# Nanobody mutations at the interface with Pseudomonas protein rof

The target is protein rof from an unclassified Pseudomonas.

Target sequence: MNDSYQPIACDLYDYLEIACLHHYQLRIELTDGSELEAEAVNTAITANKEEFFVVRGTGGEQRLRMDRLLAITPLDAGASFGRVLLGNARC

Starting nanobody, numbered sequentially along the chain: QVQLQESGGGLVQPGGSLRLSCAASGSVFSVSSVGWYRQAPGKQREPVAISFLYGNTMYAEPVKGRFTISRDNAQNKVYLQMNSLKPEDTAVYYCWLRDRYTNRESWGQGTQVTVSS

Here is the predicted structure of the unmutated complex.
């Protein structure tokens, strides 16, 4: 299948940034059906305009390509949002 | 390099109001998250209110219901309306911007807000 990067929907980016601001622990669902739990750390972008969500789990930091994110759910008590489905809506 | 210039700080009585403004140079404002941080003496800089690029906002818990952030992308300005001010709001307030596509942050020089009788 085509592995070229697809930009995520605009409103989804805000939720990633909010999660990084609060350092939320997230349940992260990926488009391949897998899941992980990790702390939101940062976002990153490469010279080729590929965007990554930087997270920290028990094994250290890893970068998740943003178009491979299916959903994020903060696990922290009092988090400002619940499960967010990271769809393909465009601005 | 983005330049940010705050205005509107000053001395105000408890219960009073102030409106902070921040003007941004350059064209990156409309592709950025923008907002306000503050730093009280002896404390770390903390976020106060952020207008995220795509329409979400965040307010620090102590200011919810009293402060309102707004942005004007046409004029490259972000504002913080501060109502019902309390002595604990005393701090230097900094304009902040993060470019969506480079992830570079920019900070203003700060404007002092002092709330005292």
């Amino acid at each position: 299948m085509n592995d070229s990067y697809q930009p995520i929907a605009c409103d989804l980016y805000d939720y990633l940034e909010i999660a990084c601001l609060h350092h939320y622990q997230l349940r992260i669902e990926l488009t391949d059906g897998s899941e992980l739990e990790a702390e939101a750390v940062n976002t990153a972008i490469t010279a080729n305009k590929e965007e990554f969500f930087v997270v920290r789990g028990t094994g250290g930091e890893q970068r998740l390509r943003m178009d491979r994110l299916l959903a994020i759910t903060p696990l922290d008590a009092g988090a400002s949002f619940g499960r967010v489905l990271l769809g393909n809506a465009r601005c | 390099q983005v330049q940010l210039q705050e205005s509107g700080g000053g001395l105000v009585q408890p219960g009073g109001s102030l409106r902070l403004s921040c003007a941004a140079s350059g064209s990156v404002f409309s592709v950025s998250s923008v907002g306000w941080y503050r730093q009280a003496p002896g404390k770390q800089r903390e976020p106060v209110a952020i207008s995220f690029l795509y329409g979400n906002t965040m307010y620090a818990e102590p200011v919810k219901g009293r402060f309102t952030i707004s942005r004007d992308n046409a004029q490259n300005k972000v504002y913080l309306q501060m109502n019902s001010l309390k002595p604990e709001d005393t701090a230097v307030y900094y304009c902040w911007l993060r470019d969506r596509y480079t992830n570079r942050e920019s900070w203003g020089q700060g404007t002092q807000v002092t709330v005292s009788s």

Every structure and binding outcome here was predicted by computation, and nothing was measured.

## 1. Met58 to Arg, Arg100 to Tyr, Asn103 to Tyr

In the starting design, the first baseline, Met58 of CDR2 lay against the target's Leu21. In CDR3, Arg100 packed on target Tyr13 and formed a salt bridge with Glu51, while Asn103 hydrogen-bonded to the Thr43 backbone. With all three mutated, the variant underperformed in silico and could not be placed reliably. Tyrosine cannot replace the charge pairing with Glu51, which may have contributed.

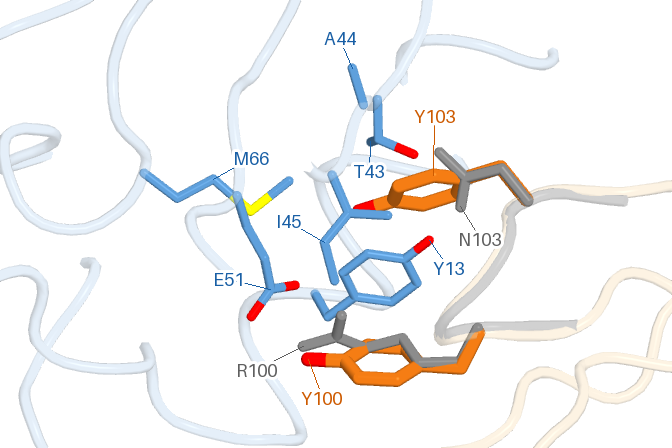
Arg100 to Tyr and Asn103 to Tyr overlaid on the baseline pose near target Tyr13, Thr43 and Glu51, with old side chains gray, new ones orange and target residues blue. The close-ups each come from a single predicted structure, whose polar contacts are dashed; the text counts only contacts that most of the models share.

## 2. Tyr54 to Arg, Arg98 to His, Asn103 to Gly

Binder Tyr54 covered the target's helical Cys10, Asp11, Tyr13 and Asp14, and its backbone bonded to Asp14. Arg98 paired with target Glu17 and hydrogen-bonded to Asn42 and Thr43, the residue Asn103 also touched. The predicted effect was negative, and the binding mode became uncertain. Both loops had changed, so no single cause stood out.

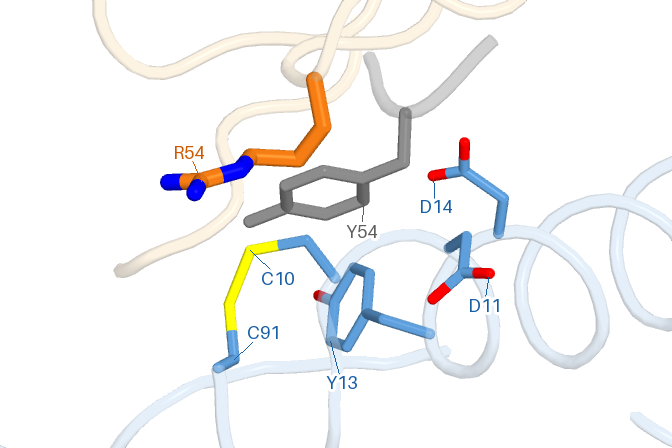
Tyr54 to Arg beside target Cys10, Asp11, Tyr13 and Asp14.

## 3. Tyr54 to Arg

Here the binder's ring over target Cys10, Asp11, Tyr13 and Asp14 was replaced on its own. By the model, this variant was far less likely to bind, and it had no dependable pose. Nearby aspartates did not make arginine welcome. Perhaps its long, charged side chain needed room without fitting the helix surface as the ring had.

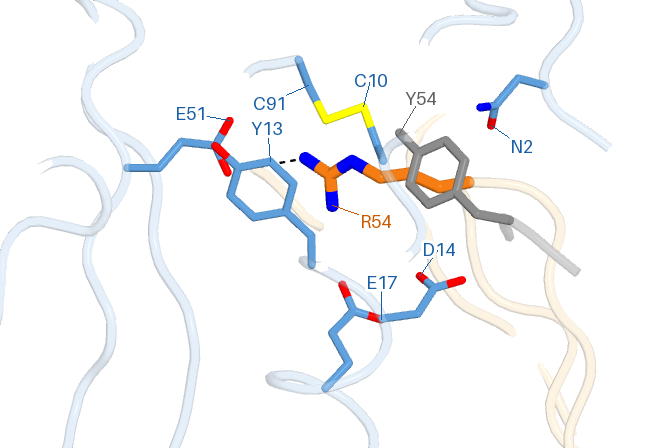
Tyr54 to Arg with target Cys10, Tyr13, Asp14 and Glu17.

## 4. Phe52 to Ser, Gly55 to Tyr, Arg98 to Tyr

Binder Phe52 rested on target Asp14, Glu17 and Ile18, the Gly55 backbone bonded to Asp14, and Arg98 linked Glu17 to Asn42 and Thr43. The combination was computed to be strongly unfavorable, leaving the complex poorly defined. Lost packing, crowding at the glycine and a lost charge were all plausible causes.

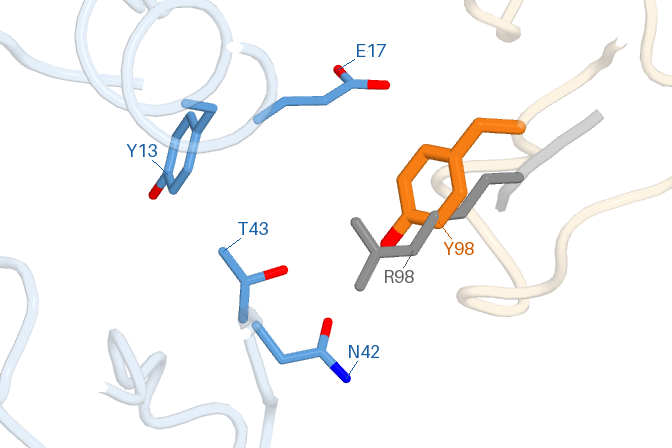
Arg98 to Tyr among target Tyr13, Glu17, Asn42 and Thr43.

## 5. Ser33 to Thr, Asn56 to Leu, Arg104 to Leu

Ser33 in CDR1 hydrogen-bonded to target Glu17. Asn56 packed on target Asp14 and bonded to it through both side chain and backbone, while Arg104 had no persistent partner. The predicted effect was about neutral, and the baseline stayed.

Thr33 preserved the Glu17 bond. Leu56 gave up the side-chain bond but kept the backbone one and spread onto target Tyr15 and Ile18; Leu104 stayed clear. Binder Leu53 gained a backbone bond to Asp14 and Tyr101 met target Ile45, while framework Pro47 left Leu21. Gains and losses may have cancelled.

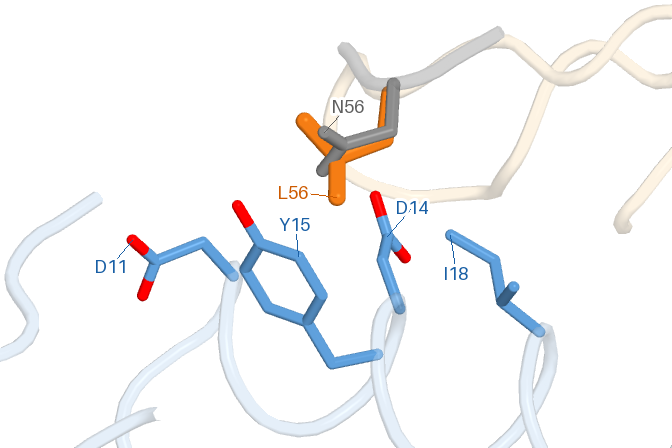
Asn56 to Leu near target Asp14, Tyr15 and Ile18.

## 6. Phe52 to Tyr, Gly55 to Tyr, Arg98 to Ile

These mutations again involved the binder's ring on target Asp14, Glu17 and Ile18, the glycine bonded to Asp14, and the arginine paired with Glu17. The variant was expected to be a much weaker binder, and no trustworthy pose emerged. Keeping position 52 aromatic was not enough, which cast suspicion on the other mutations without separating them.

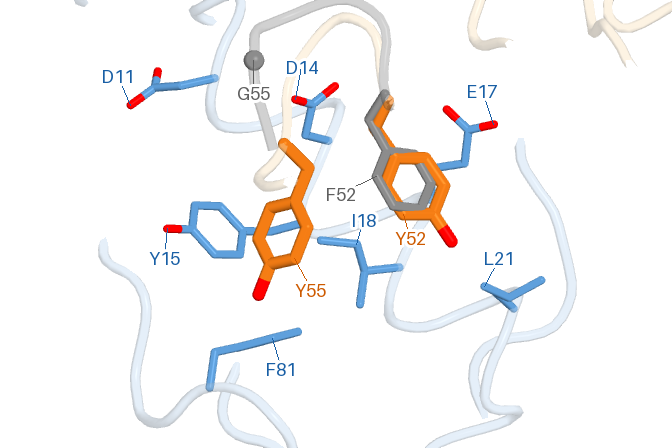
Gly55 to Tyr and Phe52 to Tyr overlaid on the baseline pose near target Asp14, Glu17 and Ile18.

## 7. Met58 to Arg

Binder Met58, which touched target Leu21, was now mutated alone. The variant outperformed the baseline in silico and replaced it.

Arg58 packed on target Ile18 and Ser80 and hydrogen-bonded to Ser80. Binder Phe52 picked up Leu21, and new bonds joined the Leu53 backbone to Asp14 and Arg98 to the Thr43 backbone. Arginine probably suited this spot because its aliphatic stem could lie on the helix while its polar tip reached a neighboring target loop. The loss in variant 1 therefore seemed to involve the CDR3 mutations.

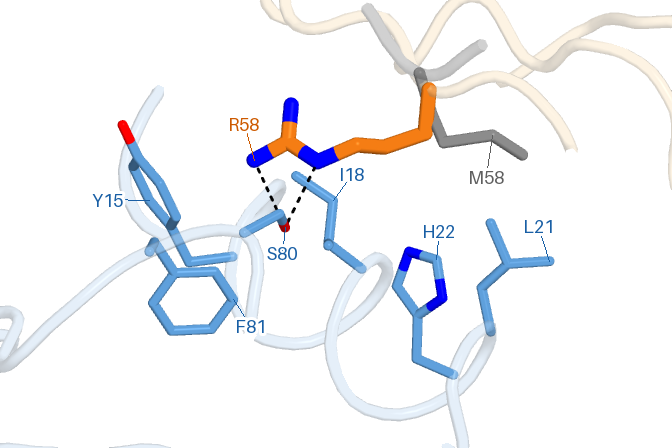
Met58 to Arg with target Ile18, Leu21 and Ser80.

## 8. Tyr54 to Arg, Arg100 to Thr, Tyr101 to Leu

Binder Tyr54 still covered target Cys10, Asp11, Tyr13 and Asp14, Arg100 held Tyr13 and Glu51, and Tyr101 only grazed Ile45 and Lys49. The predicted effect was strongly negative, with no reliable placement. Arg54 had been damaging by itself, so little could be concluded about the CDR3 mutations.

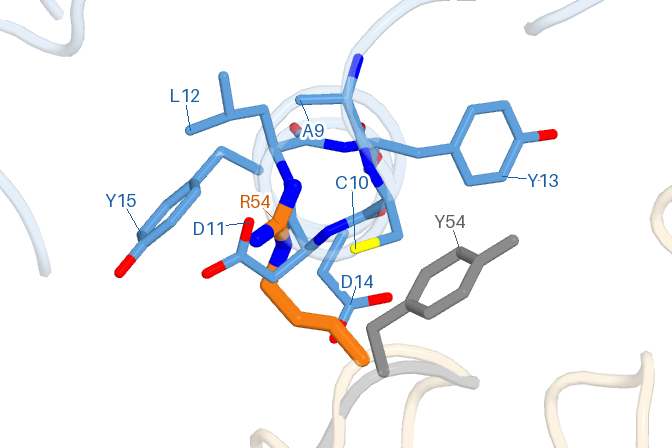
Tyr54 to Arg overlaid on the baseline pose near target Cys10, Asp11, Tyr13 and Asp14.

## 9. Phe52 to Val, Asn56 to Pro, Arg100 to Ile

Binder Phe52 spanned target Asp14, Glu17, Ile18 and Leu21. Asn56 bonded to Asp14 and touched Ile18, and Arg100 engaged Tyr13 and Glu51. This variant underperformed badly in silico, and its orientation was unresolved. Proline lacks the backbone NH that could donate to Asp14, valine covers less surface than phenylalanine, and isoleucine has no charge. Any of these might have mattered.

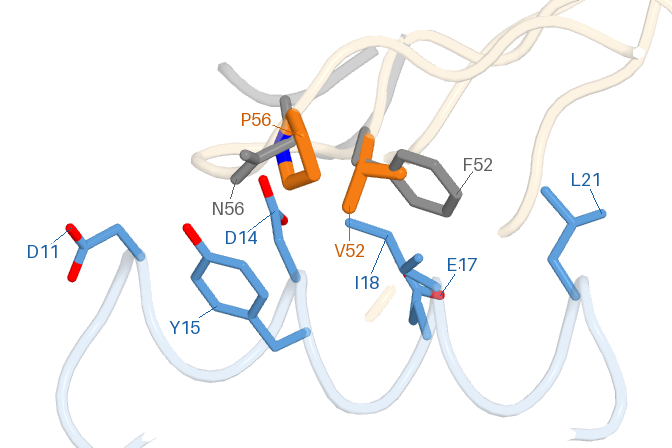
Phe52 to Val and Asn56 to Pro overlaid on the baseline pose near target Asp14, Glu17, Ile18 and Leu21.

## 10. Leu53 to Phe, Tyr54 to Leu, Arg100 to Lys

Binder Leu53 and Tyr54 both bonded to target Asp14 through their backbones, with the ring lying along the helix, and Arg100 paired with Glu51. The model made binding far less likely and gave no clear complex. Lysine retained the charge, so the trouble may have been the reshaped CDR2 or the loss of arginine's particular geometry.

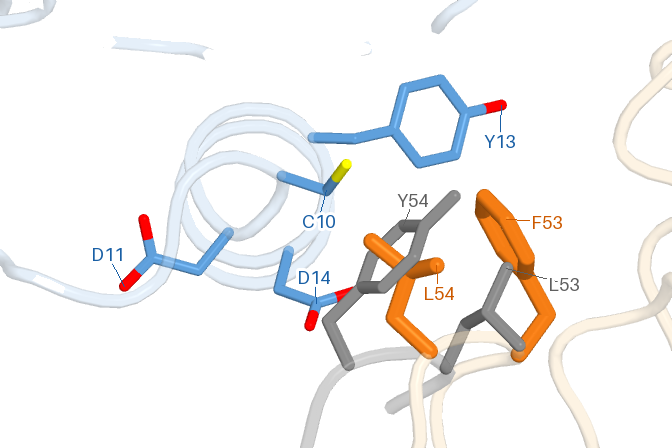
Tyr54 to Leu and Leu53 to Phe beside target Cys10, Asp11, Tyr13 and Asp14.

## 11. Tyr54 to Leu, Tyr101 to His, Thr102 to Phe

Binder Tyr54 packed around target Cys10 and Asp14, whereas Tyr101 brushed Ile45 and Lys49 and Thr102 brushed Ile45. The mutations were computed to be highly unfavorable, and the pose was again uncertain. Leu54, shared with the previous variant, was a reasonable suspect, although it had not been isolated.

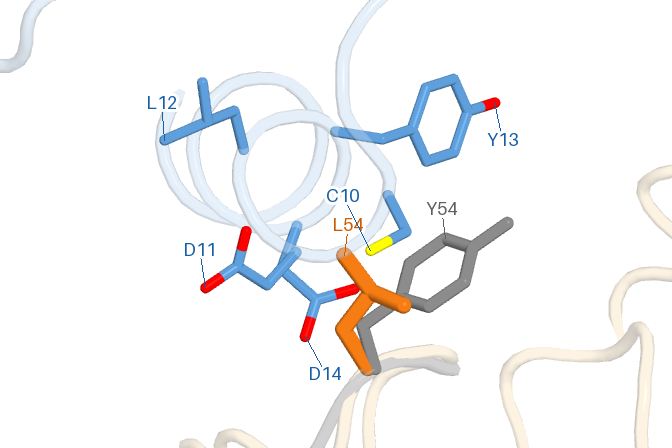
Tyr54 to Leu overlaid on the baseline pose near target Cys10, Asp11, Tyr13 and Asp14.

## 12. Tyr54 to Gly, Asn56 to Leu, Asn103 to Leu

Binder Tyr54 lay on target Cys10, Asp11, Tyr13 and Asp14, and Asn56 touched Asp14 and Ile18. Asn103 bonded to the Thr43 backbone and packed on Ala44 and Ile45. The variant was expected to be a stronger binder and became the baseline.

Gly54 and Leu56 kept their backbone bonds to Asp14, and Leu56 added target Tyr15. Leu103 retained only the packing on Ala44 and Ile45. Binder Leu53 now reached Cys10 and Arg100 bonded to the Ile8 backbone, although Phe52 left Leu21 and Arg98 lost its bond to the Thr43 backbone.

The ring at 54 was thus dispensable here. Glycine may have let the loop settle in a way that arginine and leucine could not, but the new leucines at 56 and 103 could equally have supplied the gain.

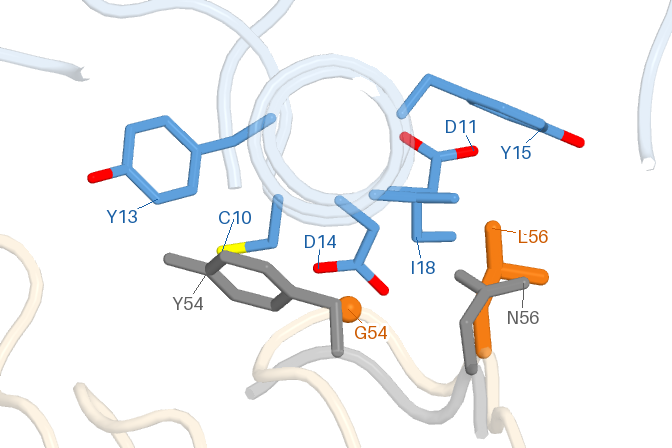
Asn56 to Leu and Tyr54 to Gly with target Cys10, Asp14, Tyr15 and Ile18.

## 13. Arg58 to Lys, Arg98 to Thr, Tyr101 to Phe

Binder Arg58 touched target Ile18 and Ser80, Arg98 held Glu17, Asn42 and Thr43, and Tyr101 skimmed Ile45, Glu51 and Cys91. The predicted effect was negative.

Lys58 stayed on Ile18 but turned from Ser80 to bond with target His22, and Phe101 packed on Glu51. Thr98 scarcely reached Glu17. Losing the arginine's polar network seemed the likeliest cost, though the pose survived.

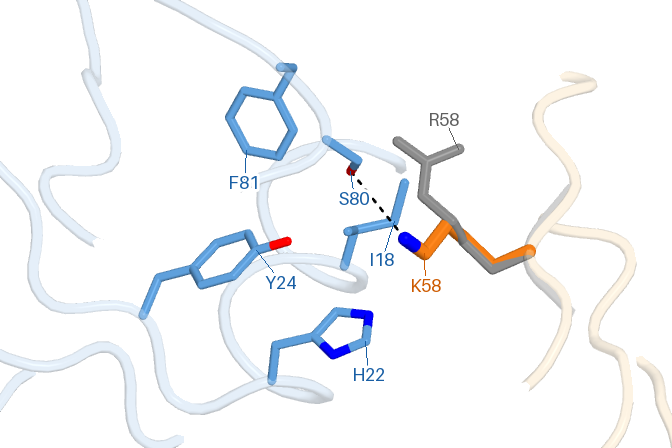
Arg58 to Lys near target Ile18, His22 and Ser80.

## 14. Arg98 to Gln

This single mutation replaced the binder side chain that paired with target Glu17 and bonded to Asn42 and Thr43. The variant fell far below the baseline in silico and could not be positioned with confidence. Glutamine can hydrogen-bond but is shorter and neutral, suggesting that reach, charge or both were important between the target's helix and strand. The contacts did not explain why the Thr98 variant had suffered less.

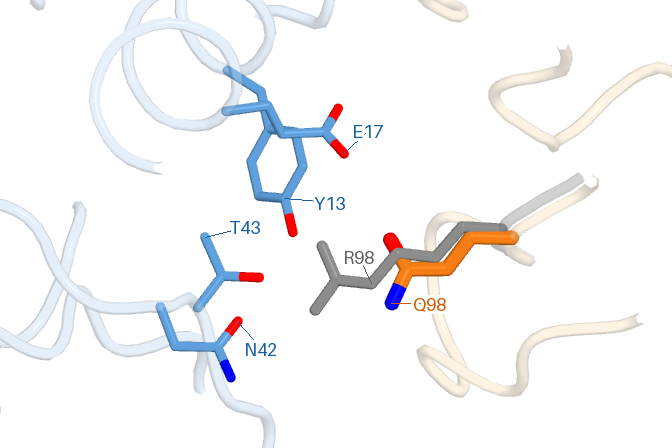
Arg98 to Gln among target Tyr13, Glu17, Asn42 and Thr43.

## 15. Val28 to Ile, Gly54 to Tyr, Arg58 to Met

Val28 in CDR1 had no lasting target contact, Gly54 bonded to target Asp14, and Arg58 touched Ile18 and Ser80. Together, the mutations were computed to be strongly unfavorable.

Ile28 remained out of contact, Tyr54 regained its old helix packing, and Met58 returned to Leu21. The binder's Leu53 lost Cys10 and its Arg100 lost Ile8, hinting that those contacts had depended on the room left by glycine. Giving up Ser80 probably added to the cost.

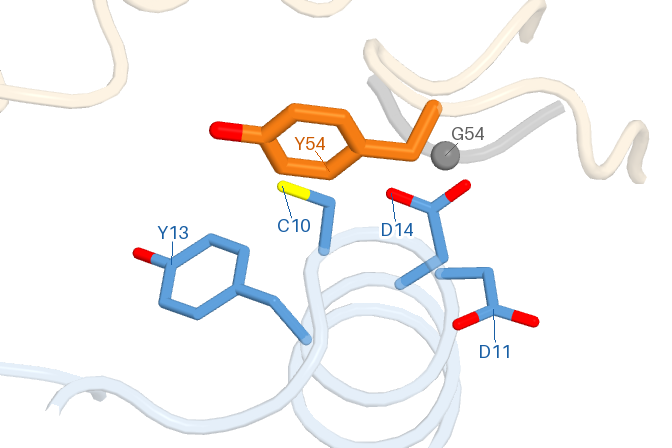
Gly54 to Tyr beside target Cys10, Asp11, Tyr13 and Asp14.

## 16. Ser33 to Asn, Arg58 to Met, Tyr101 to Glu

Binder Ser33 bonded to target Glu17, Arg58 engaged Ile18 and Ser80, and Tyr101 lightly touched Ile45, Glu51 and Cys91. A much weaker binder was expected from this variant.

Asn33 kept the Glu17 bond, Met58 shifted to Leu21, and Glu101 only grazed Ile45 and Lys49. Hydrogen bonds from binder Leu53, Arg98 and Arg100 to Asp14, Thr43 and Ile8, respectively, disappeared. The result fitted a preference for Arg58, although a new negative charge near target Glu51 may also have hurt.

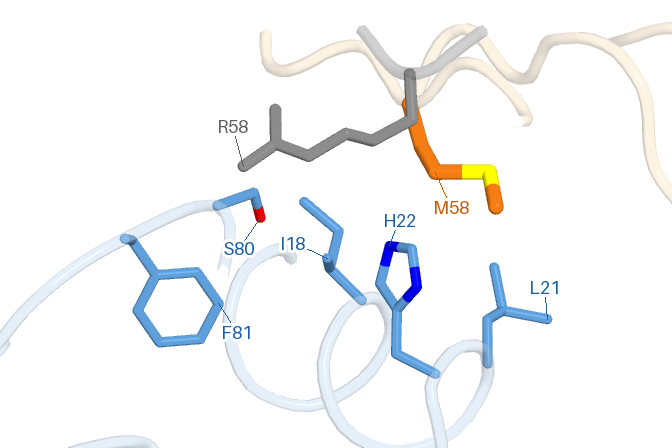
Arg58 to Met with target Ile18, Leu21 and Ser80.

## 17. Leu53 to Lys

Binder Leu53 packed on target Cys10 and bonded to Asp14 through its backbone. By the model, the mutation made binding far less likely. Lys53 still touched Cys10, but the backbone bond was gone and no salt bridge replaced it. A charged side chain on this nonpolar contact may have displaced the loop from Asp14.

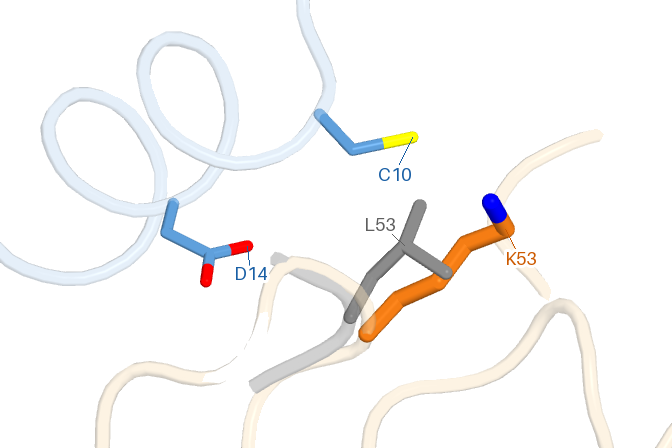
Leu53 to Lys beside target Cys10 and Asp14.

## 18. Leu56 to Met, Asp99 to Asn, Tyr101 to Trp

Binder Leu56 lay on target Asp14, Tyr15 and Ile18, Asp99 had no stable partner, and Tyr101 made only glancing contact with Ile45, Glu51 and Cys91. The predicted effect was positive, and all three mutations were carried forward.

Met56 reproduced leucine's packing and backbone bond, and Asn99 stayed out of contact. Trp101 packed on target Pro7, Ile45 and Glu51, and its backbone bonded to Lys49. The larger ring was the most visible explanation, but removing a negative charge at 99 could also have helped against this acidic surface.

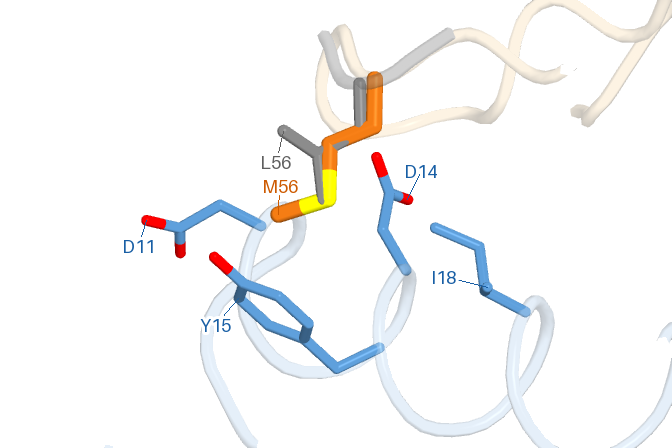
Leu56 to Met near target Asp14, Tyr15 and Ile18.

## 19. Phe52 to Leu

Binder Phe52 rested on target Asp14, Glu17 and Ile18. With leucine there, the variant underperformed the baseline in silico. Leu52 touched the same residues, and Arg58 even gained a bond to target His22, so the contacts alone did not explain the decline. The flat ring may simply have fitted the helix more closely.

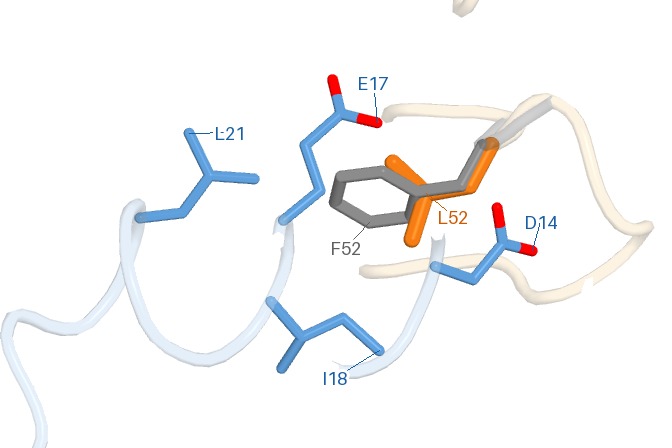
Phe52 to Leu with target Asp14, Glu17, Ile18 and Leu21.

## What the predictions favor against rof

Variant 18 was the best design overall, with a confidently modelled interface and far better predicted binding than the start. It carried Gly54, Met56, Arg58, Asn99, Trp101 and Leu103.

Final nanobody: QVQLQESGGGLVQPGGSLRLSCAASGSVFSVSSVGWYRQAPGKQREPVAISFLGGMTRYAEPVKGRFTISRDNAQNKVYLQMNSLKPEDTAVYYCWLRNRWTLRESWGQGTQVTVSS

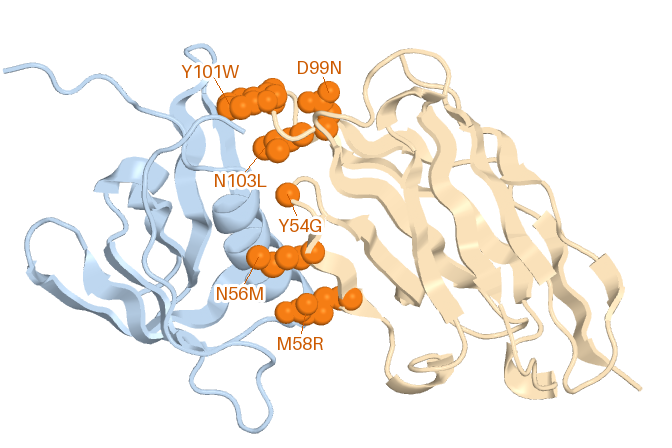
The final complex, with the target pale blue, the binder pale orange and side chains that differ from the start as orange spheres.

The predictions favored a CDR2 that cradled target Asp14 with backbone hydrogen bonds from positions 53 to 56, with glycine at 54 and 55. Nonpolar binder side chains covered the surrounding helix: Leu53 on Cys10, Phe52 on Asp14, Glu17 and Ile18, leucine or methionine at 56 on Tyr15 and Ile18, and Ile50 on Leu21. Arg58 extended the contact to target Ser80, while a small hydrogen-bonding residue at 33 met Glu17.

In CDR3, the favored designs kept Arg98 for target Asn42 and Thr43, although its salt bridge to Glu17 was absent from the final model, and Arg100 for Ile8, Tyr13 and Glu51. Trp101 and Leu103 supplied bulk around target Ile45. Support for positions 54 to 56 and 100 to 103 came mostly from combined mutations and was less certain.

The clearest things to avoid, each computed to be unfavorable alone, were lysine at 53, arginine at 54, glutamine at 98 and, less severely, leucine at 52. On this acidic target, the predictions favored positive charge where it reached a specific partner, and uncharged, close-fitting residues around Asp14.